Mutating a minibinder against a GIY-YIG domain protein

The target is a GIY-YIG domain-containing protein from Roseovarius aestuarii.

Target sequence: MNTTVTWTGNSGSQYRFDVFPVGTQFNPISGVYVACRRLITGQFEALYVGETQSFKDRLNVNAGNHDGLRCAARNGMTHIGAIVSTSSAERLRIETDLRHGLNPSCNKQSVNPRLNMRRR

Starting binder sequence: QFSSDGFYELFLELFEAFKKKAKKFKKDPNNKKAKKEFLELAVNLHEWQKVFGSDDNKDFLAEYFDVKDDKGYKIYKEAMKEIEAQ

This is the structural model for those sequences.
């Protein structure tokens, strides 16, 4: 429960995340999250970066209907990094900076790729 | 959103990914990339099993290997031992 990971955004800013196993029950507080997988080397690969007004709603209640988190699960997600931020503007800034700096594979998924309603 | 089963749905996605990688590794056991990918997802699946209450981690892996293939299970156990020693 004391595992931390530092990721660097496109700006060069470093963000220290507390990292929790999937299935962790989160409080309904605001912040930025990173779906990530723990590699056998012990390093964490970022799969999806998002922000939310409520970690509990996004990560516990609605994770199954979230395309980015479904992509992350298919790509081996084991953990969620979380950093608390109550400002909407700051959450968006951090999310954008990390999305651009890390370029996570699951932030590039089209909406509803599993449905493949247009497969051409 | 009306049930608390969102993580269980994600677990099913992870398990399907693991099955695909395990099958690829078993078809081509000398492929170093396939072995690495199998081990990475085996470790990931192990982390999720801590949460979703598989009665026995061994049962998931043994059933999926089809044939009681001790080689794959041994490789997984060796990898978990190294990680736990960190």

All structures and outcomes here are predictions from a model, and none has been tested by experiment.

The first mutant changes binder Leu10 to Asn in helix 1 and Glu47 to Arg in helix 2. Neither original residue has assignable contacts, because the starting design cannot be placed reliably on the target. For this binder, the pair is predicted to hinder binding. The mutant cannot be placed either, so contacts offer no explanation, and the starting design remains the incumbent.

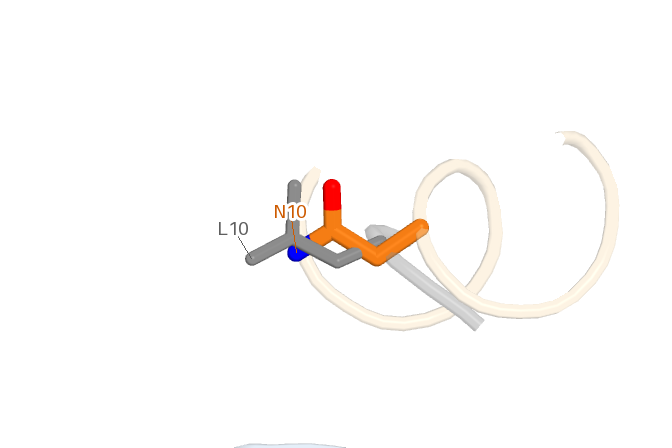
Leu10 to Asn, with the old binder laid onto the new pose; old side chains are gray, new ones orange and target residues blue, though none is near enough to appear here. Only one of the repeated predictions is pictured each time, with dashes for its possible hydrogen bonds; the discussion ignores those that don't recur across predictions.

The next mutation is Glu13 to Asp, in helix 1 of the same unplaced design. I'd call it a predicted winner for binding the target. The binder now adopts a defined pose, with Asp13 against target Arg70 and Arg74 and a salt bridge to Arg70. Both residues are acidic, so the shorter side chain probably positions the charge better. This mutant becomes the incumbent.

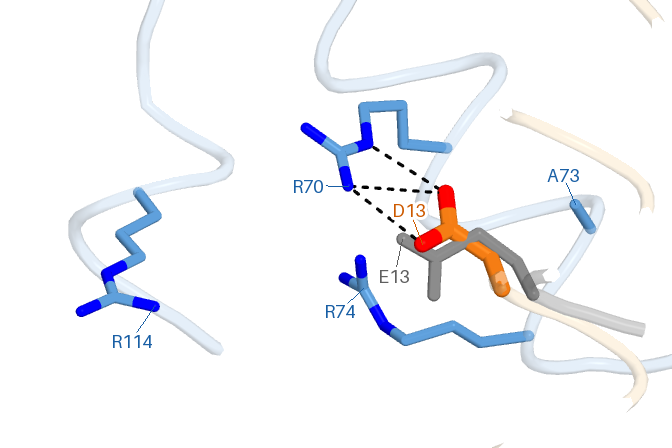
Glu13 to Asp, with target Arg70, Ala73, Arg74 and Arg114.

Asn44 to Gly in helix 2 comes with Gln86 to Asn at the binder's C terminus. Asn44 hydrogen-bonds to the backbone of target Gly76 and touches Thr78, while Gln86 has no lasting contact. The thing to know about this pair is that it strengthens the modelled interaction. Gly44 only grazes the old partners, but Asn86 hydrogen-bonds to the backbone of target Ile40, and binder Leu41 meets target Asn75. Either the new bond or a closer approach of helix 2 could be responsible. Both mutations are kept.

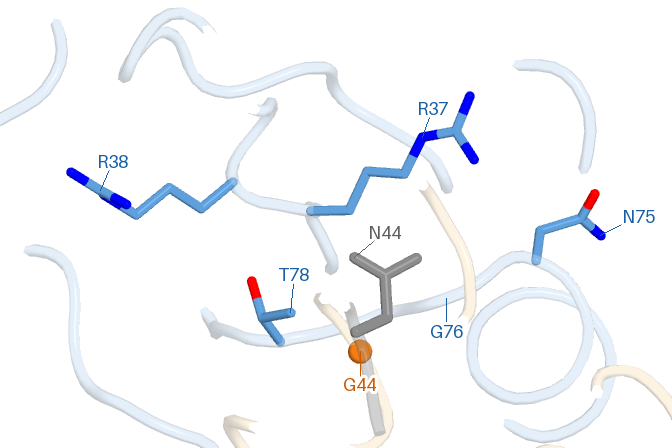
Asn44 to Gly, with target Asn75, Gly76 and Thr78.

Glu47 to Asp shortens a helix 2 residue resting on target Thr78 and His79. The computed result is essentially unaltered binding. Asp47 forms a salt bridge with target Arg38 and keeps Thr78 but leaves His79, perhaps an even trade. The incumbent retains Glu47.

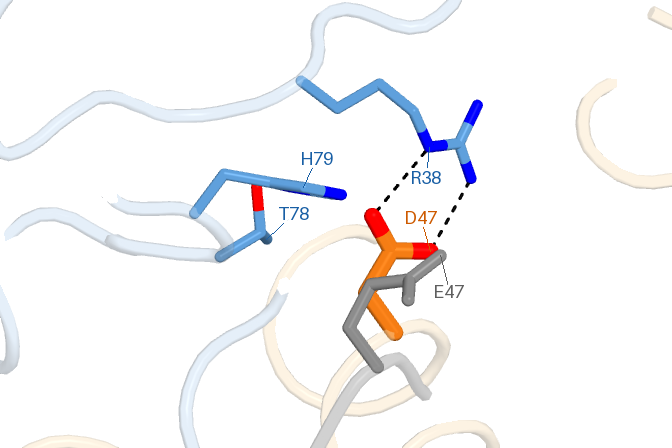
Glu47 to Asp, with target Arg38, Thr78 and His79.

Ile83 to Ala trims a helix 4 side chain that brushes target Ile40. As a result, predicted affinity is neither appreciably gained nor lost. Ala83 makes a backbone hydrogen bond to target Arg38, which may offset the small loss of nonpolar contact. Ile83 stays.

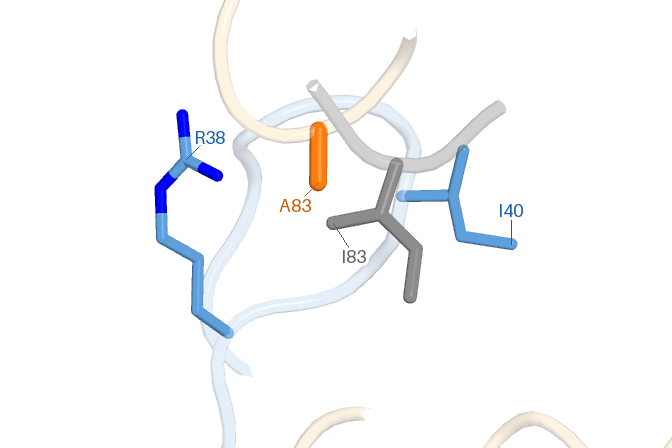
Ile83 to Ala, with target Arg38 and Ile40 and the old binder laid onto the new pose.

Ala34 to Lys, Val67 to Ala and Asp70 to Pro alter binder helices 2, 3 and 4, at positions with no persistent target contact. This mutant is expected to bind far more avidly than the incumbent, and replaces it. The new residues also stay off the target, yet binder Glu40 gains target Ile40, and binder Phe52 gains target Val22 and Gly23 as binder Val51 leaves Val22. An indirect adjustment of the helical bundle is plausible, though no single mutation can take the credit.

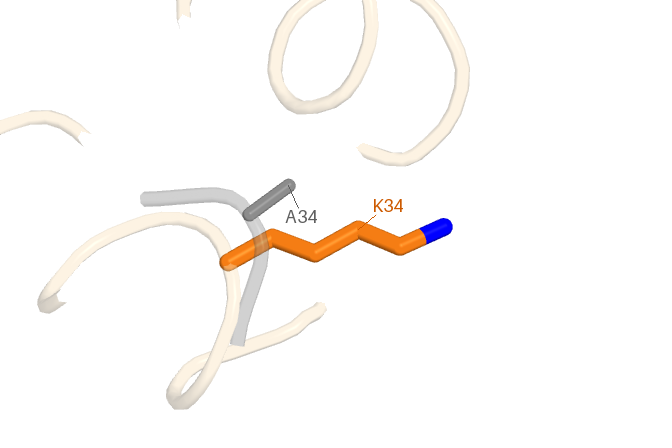
Ala34 to Lys, with no target residue near enough to draw.

The next mutant combines Leu14 to Arg, Leu41 to Ala and Val51 to Ala. The leucines skim the target between Ala73 and Gly76, and Val51 rests on target Pro21. For this binder, the combination is predicted to hinder binding severely, and it is discarded. No reliable pose remains. Removing so much nonpolar bulk may disturb both the bundle and its binding face.

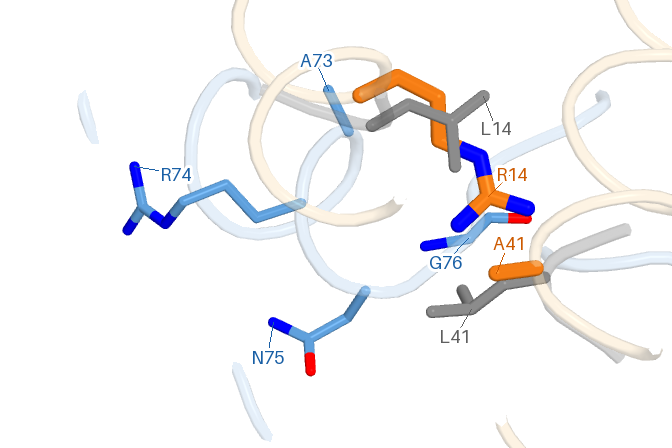
Leu14 to Arg and Leu41 to Ala, with target Ala73, Arg74, Asn75 and Gly76.

Ala17 to Lys changes a helix 1 residue that lies against target Arg74. I'd call it a heavy loser for predicted binding, and Ala17 stays. Lys17 hydrogen-bonds to target Asn75, but the pose shifts, taking binder Phe7 off target Val22 and Gly23. A long, positive side chain probably fits poorly beside the arginine.

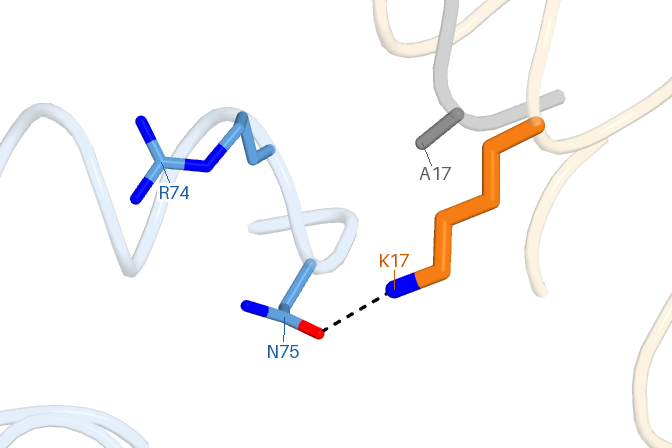
Ala17 to Lys, with target Arg74 and Asn75.

Asp5 to Arg, Ala17 to Leu and Glu47 to Asp come together. Asp5, in a loop, lightly touches the target around Asn60 and Gly64; Ala17 meets target Arg74; and Glu47 now pairs with target Arg38. The computed result is much weaker binding, and the incumbent stands. The mutant has no dependable pose. Since Asp47 was neutral in an earlier background, suspicion falls on the charge reversal at position 5 or the added bulk at 17.

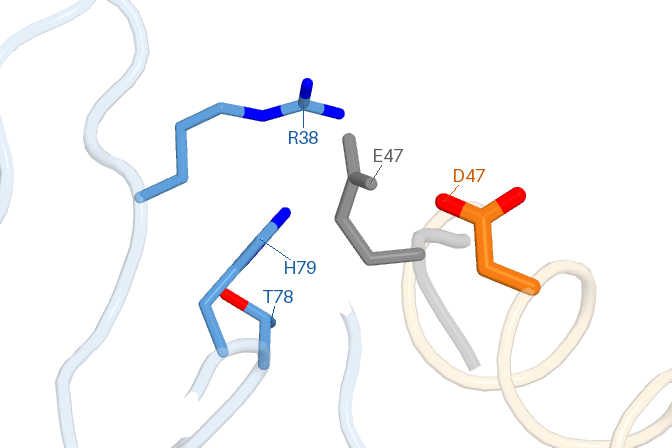
Glu47 to Asp, with target Arg38, Thr78 and His79.

Asp5 to Glu lengthens the loop residue that brushes target Asn60, Val61, Ala63 and Gly64. As a result, predicted affinity is lost, so Asp5 remains. Glu5 finds no steady partner, and among other rearrangements binder Glu47 loses its salt bridge to target Arg38. With charge conserved, side-chain length seems to matter.

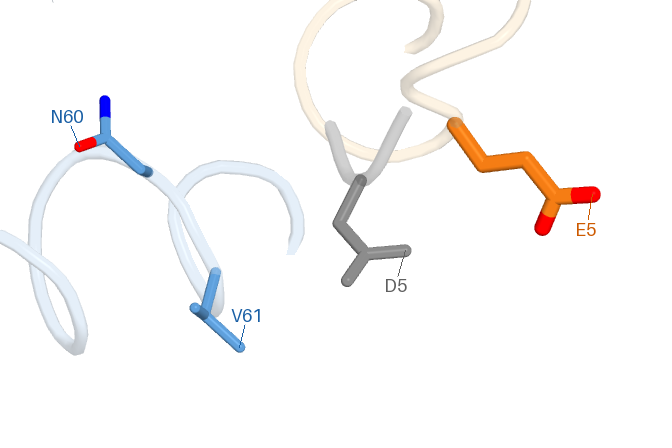
Asp5 to Glu, with target Asn60 and Val61.

Val43 to Phe enlarges a helix 2 residue that only just reaches target Arg38, Ile40 and Thr78. This mutant is expected to bind more avidly than the incumbent. The ring lies across target Arg38, Leu39 and Ile40, probably covering nonpolar surface that valine is too short to bury. Phe43 is carried forward.

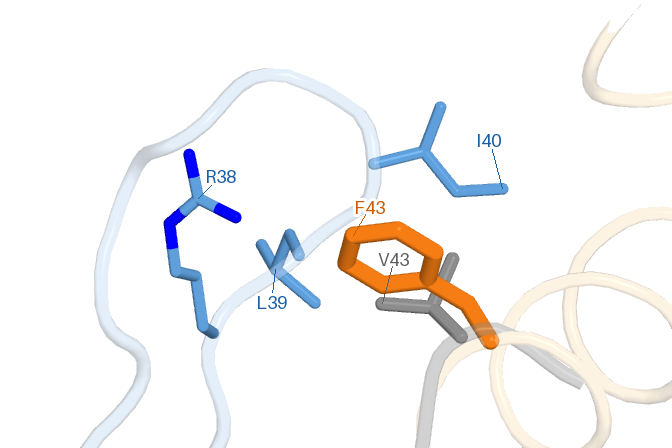
Val43 to Phe, with target Arg38, Leu39 and Ile40.

Ala17 to Lys is now made in the new incumbent, where the alanine still meets target Arg74. The thing to know is that it greatly weakens the modelled interaction. Lys17 stays against the arginine, but binder Asp5 loses a hydrogen bond it had acquired with target Gln25, and binder Phe52 leaves target Gly23. Crowding or repulsion may be felt across the interface. The mutation is dropped.

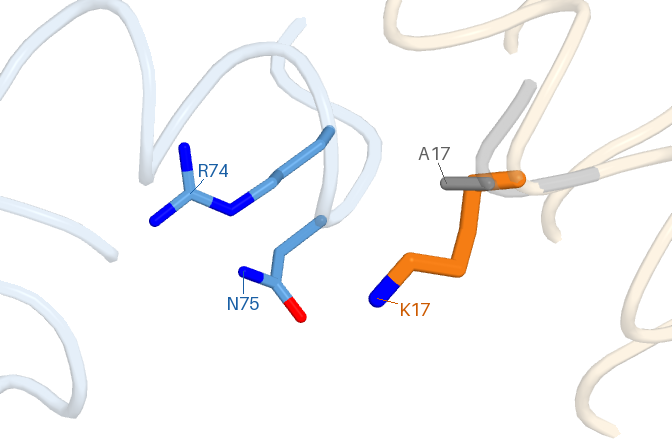
Ala17 to Lys, with target Arg74 and Asn75.

Phe7 to Leu and Ala22 to Arg in helix 1 accompany Trp48 to Ser in helix 2. Phe7 covers target Val22 and Gly23, and Ala22 has no regular partner. Trp48 touches target Val22 and Thr78 and hydrogen-bonds to the Met77 backbone. For this binder, the set is predicted to hinder binding greatly, and is rejected. Leu7 keeps only Gly23, while Arg22 and Ser48 hold no contact. Losing the tryptophan ring is a likely cause, though it is not isolated.

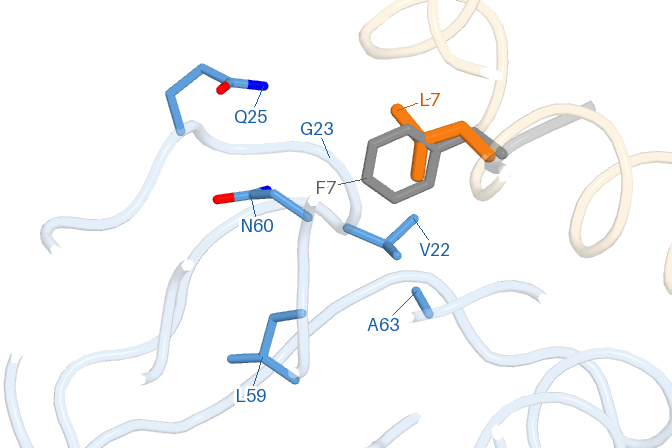
Phe7 to Leu, with target Val22, Gly23, Gln25 and Asn60.

Another mutant carries Leu14 to Ile, Phe43 to Met and Ile83 to Asn. Leu14 grazes target Ala73 and Gly76, Phe43 spans target Arg38 to Ile40, and Ile83 also rests on Ile40. I'd call this a predicted loser by a wide margin, and the incumbent holds. Ile14 meets Gly76, but Met43 retains only Ile40 and Asn83 disengages. Thinner packing around target Leu39 and Ile40 may explain the loss.

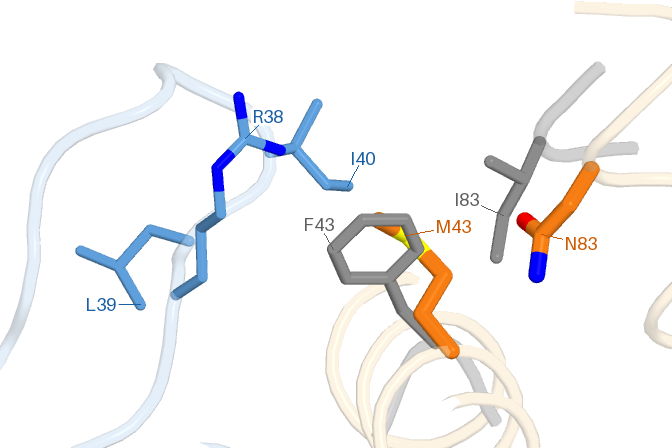
Phe43 to Met and Ile83 to Asn, with target Arg38, Leu39 and Ile40.

Phe43 to Leu, Glu47 to Asn and Trp48 to Val all alter helix 2, where the original residues together engage target Val22, Arg38 to Ile40, Met77 and Thr78. The computed result is far weaker binding, and none is kept. The binder can no longer be placed reliably, plausibly because two aromatic rings and a salt bridge disappear at once.

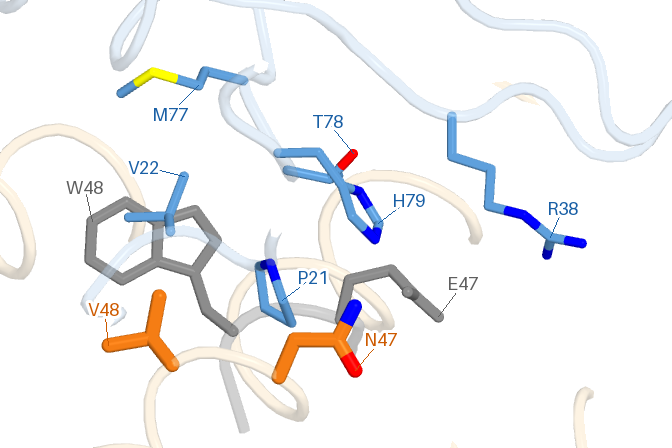
Glu47 to Asn and Trp48 to Val, with target Val22, Arg38, Met77 and Thr78.

Ala17 to Lys is next paired with Trp48 to Ser, changing the contact with target Arg74 and those with target Val22, Met77 and Thr78. As a result, much predicted affinity is lost, and the pair is discarded. The pose shifts, Lys17 hydrogen-bonds to target Asn75, and Ser48 merely skims the surface. Lys17 is very costly alone, so this says little about Ser48.

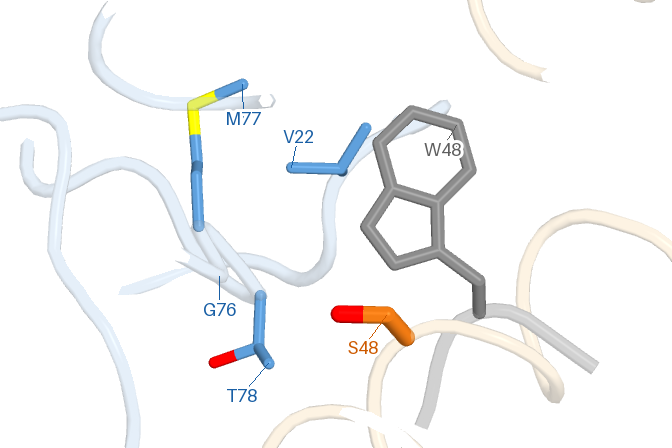
Trp48 to Ser, with target Val22, Gly76, Met77 and Thr78.

Phe7 to Leu, made alone, replaces the ring lying on target Val22 and Gly23. This mutant is expected to bind about as well as the incumbent, which keeps Phe7. Leu7 touches only Gly23, which apparently suffices. The earlier loss in the triple mutant containing Leu7 therefore more likely reflects Ser48 or Arg22.

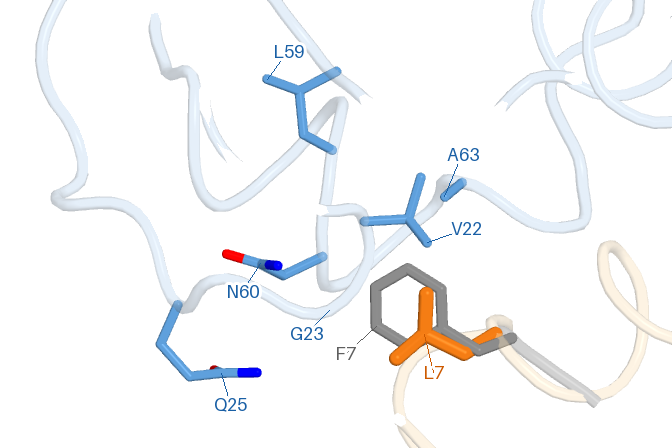
Phe7 to Leu, with target Val22, Gly23, Gln25 and Asn60.

Asp5 to Leu is combined with Glu37 to Asp and Trp48 to Phe. Asp5 engages target Gln25 and Asn60, Glu37 in helix 2 has no stable contact, and Trp48 meets target Val22, Met77 and Thr78. For this binder, the combination is predicted to hinder binding sharply, and is rejected. Leu5 and Asp37 have no steady partners, and Phe48 retains only Val22. Neither leucine nor phenylalanine can replace the lost side-chain hydrogen bonds, which probably contributes.

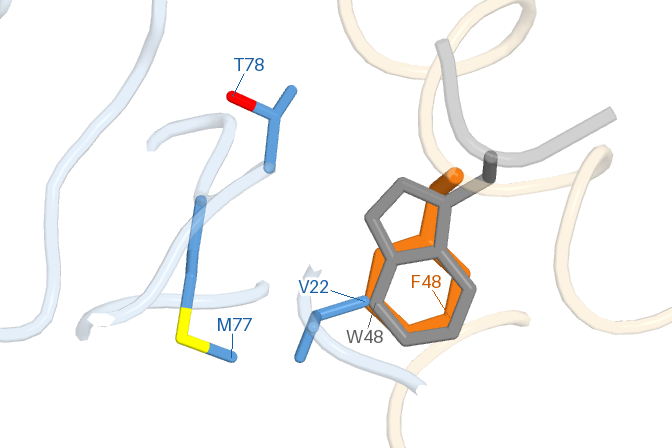
Trp48 to Phe, with target Val22, Met77 and Thr78.

The best design is thus the incumbent established by Val43 to Phe, which also carries Glu13 to Asp, Ala34 to Lys, Asn44 to Gly, Val67 to Ala, Asp70 to Pro and Gln86 to Asn. It has a confidently modelled interface and is predicted to bind far better than the start.

Final binder sequence: QFSSDGFYELFLDLFEAFKKKAKKFKKDPNNKKKKKEFLELAFGLHEWQKVFGSDDNKDFLAEYFDAKDPKGYKIYKEAMKEIEAN

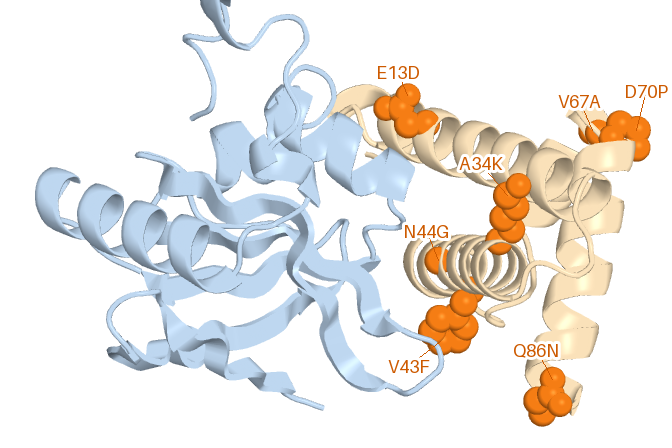
The final complex, with the target pale blue, the binder pale orange and side chains that differ from the start as orange spheres.

The predictions favor a binder that presents acids and nonpolar side chains from helices 1 and 2. Short acids suit positions 5 and 13, facing target Gln25 and Arg70 respectively, while either Glu or Asp at 47 can pair with target Arg38. A large aromatic at 43 covers target Arg38 to Ile40, supported by binder Glu40 and Ile83. Binder Leu10 sits against the target between Ala63 and Ala73, and binder Phe7, Trp48, Val51 and Phe52 cover target Pro21 to Gly23, with leucine tolerated at 7.

Tryptophan appears worth keeping at 48, where it offers both packing and a hydrogen bond to the target backbone, although it is never mutated alone. The predictions also favor a small residue at 17, beside target Arg74. They argue against lysine there, against a longer acid at 5, and against stripping several nonpolar contacts at once.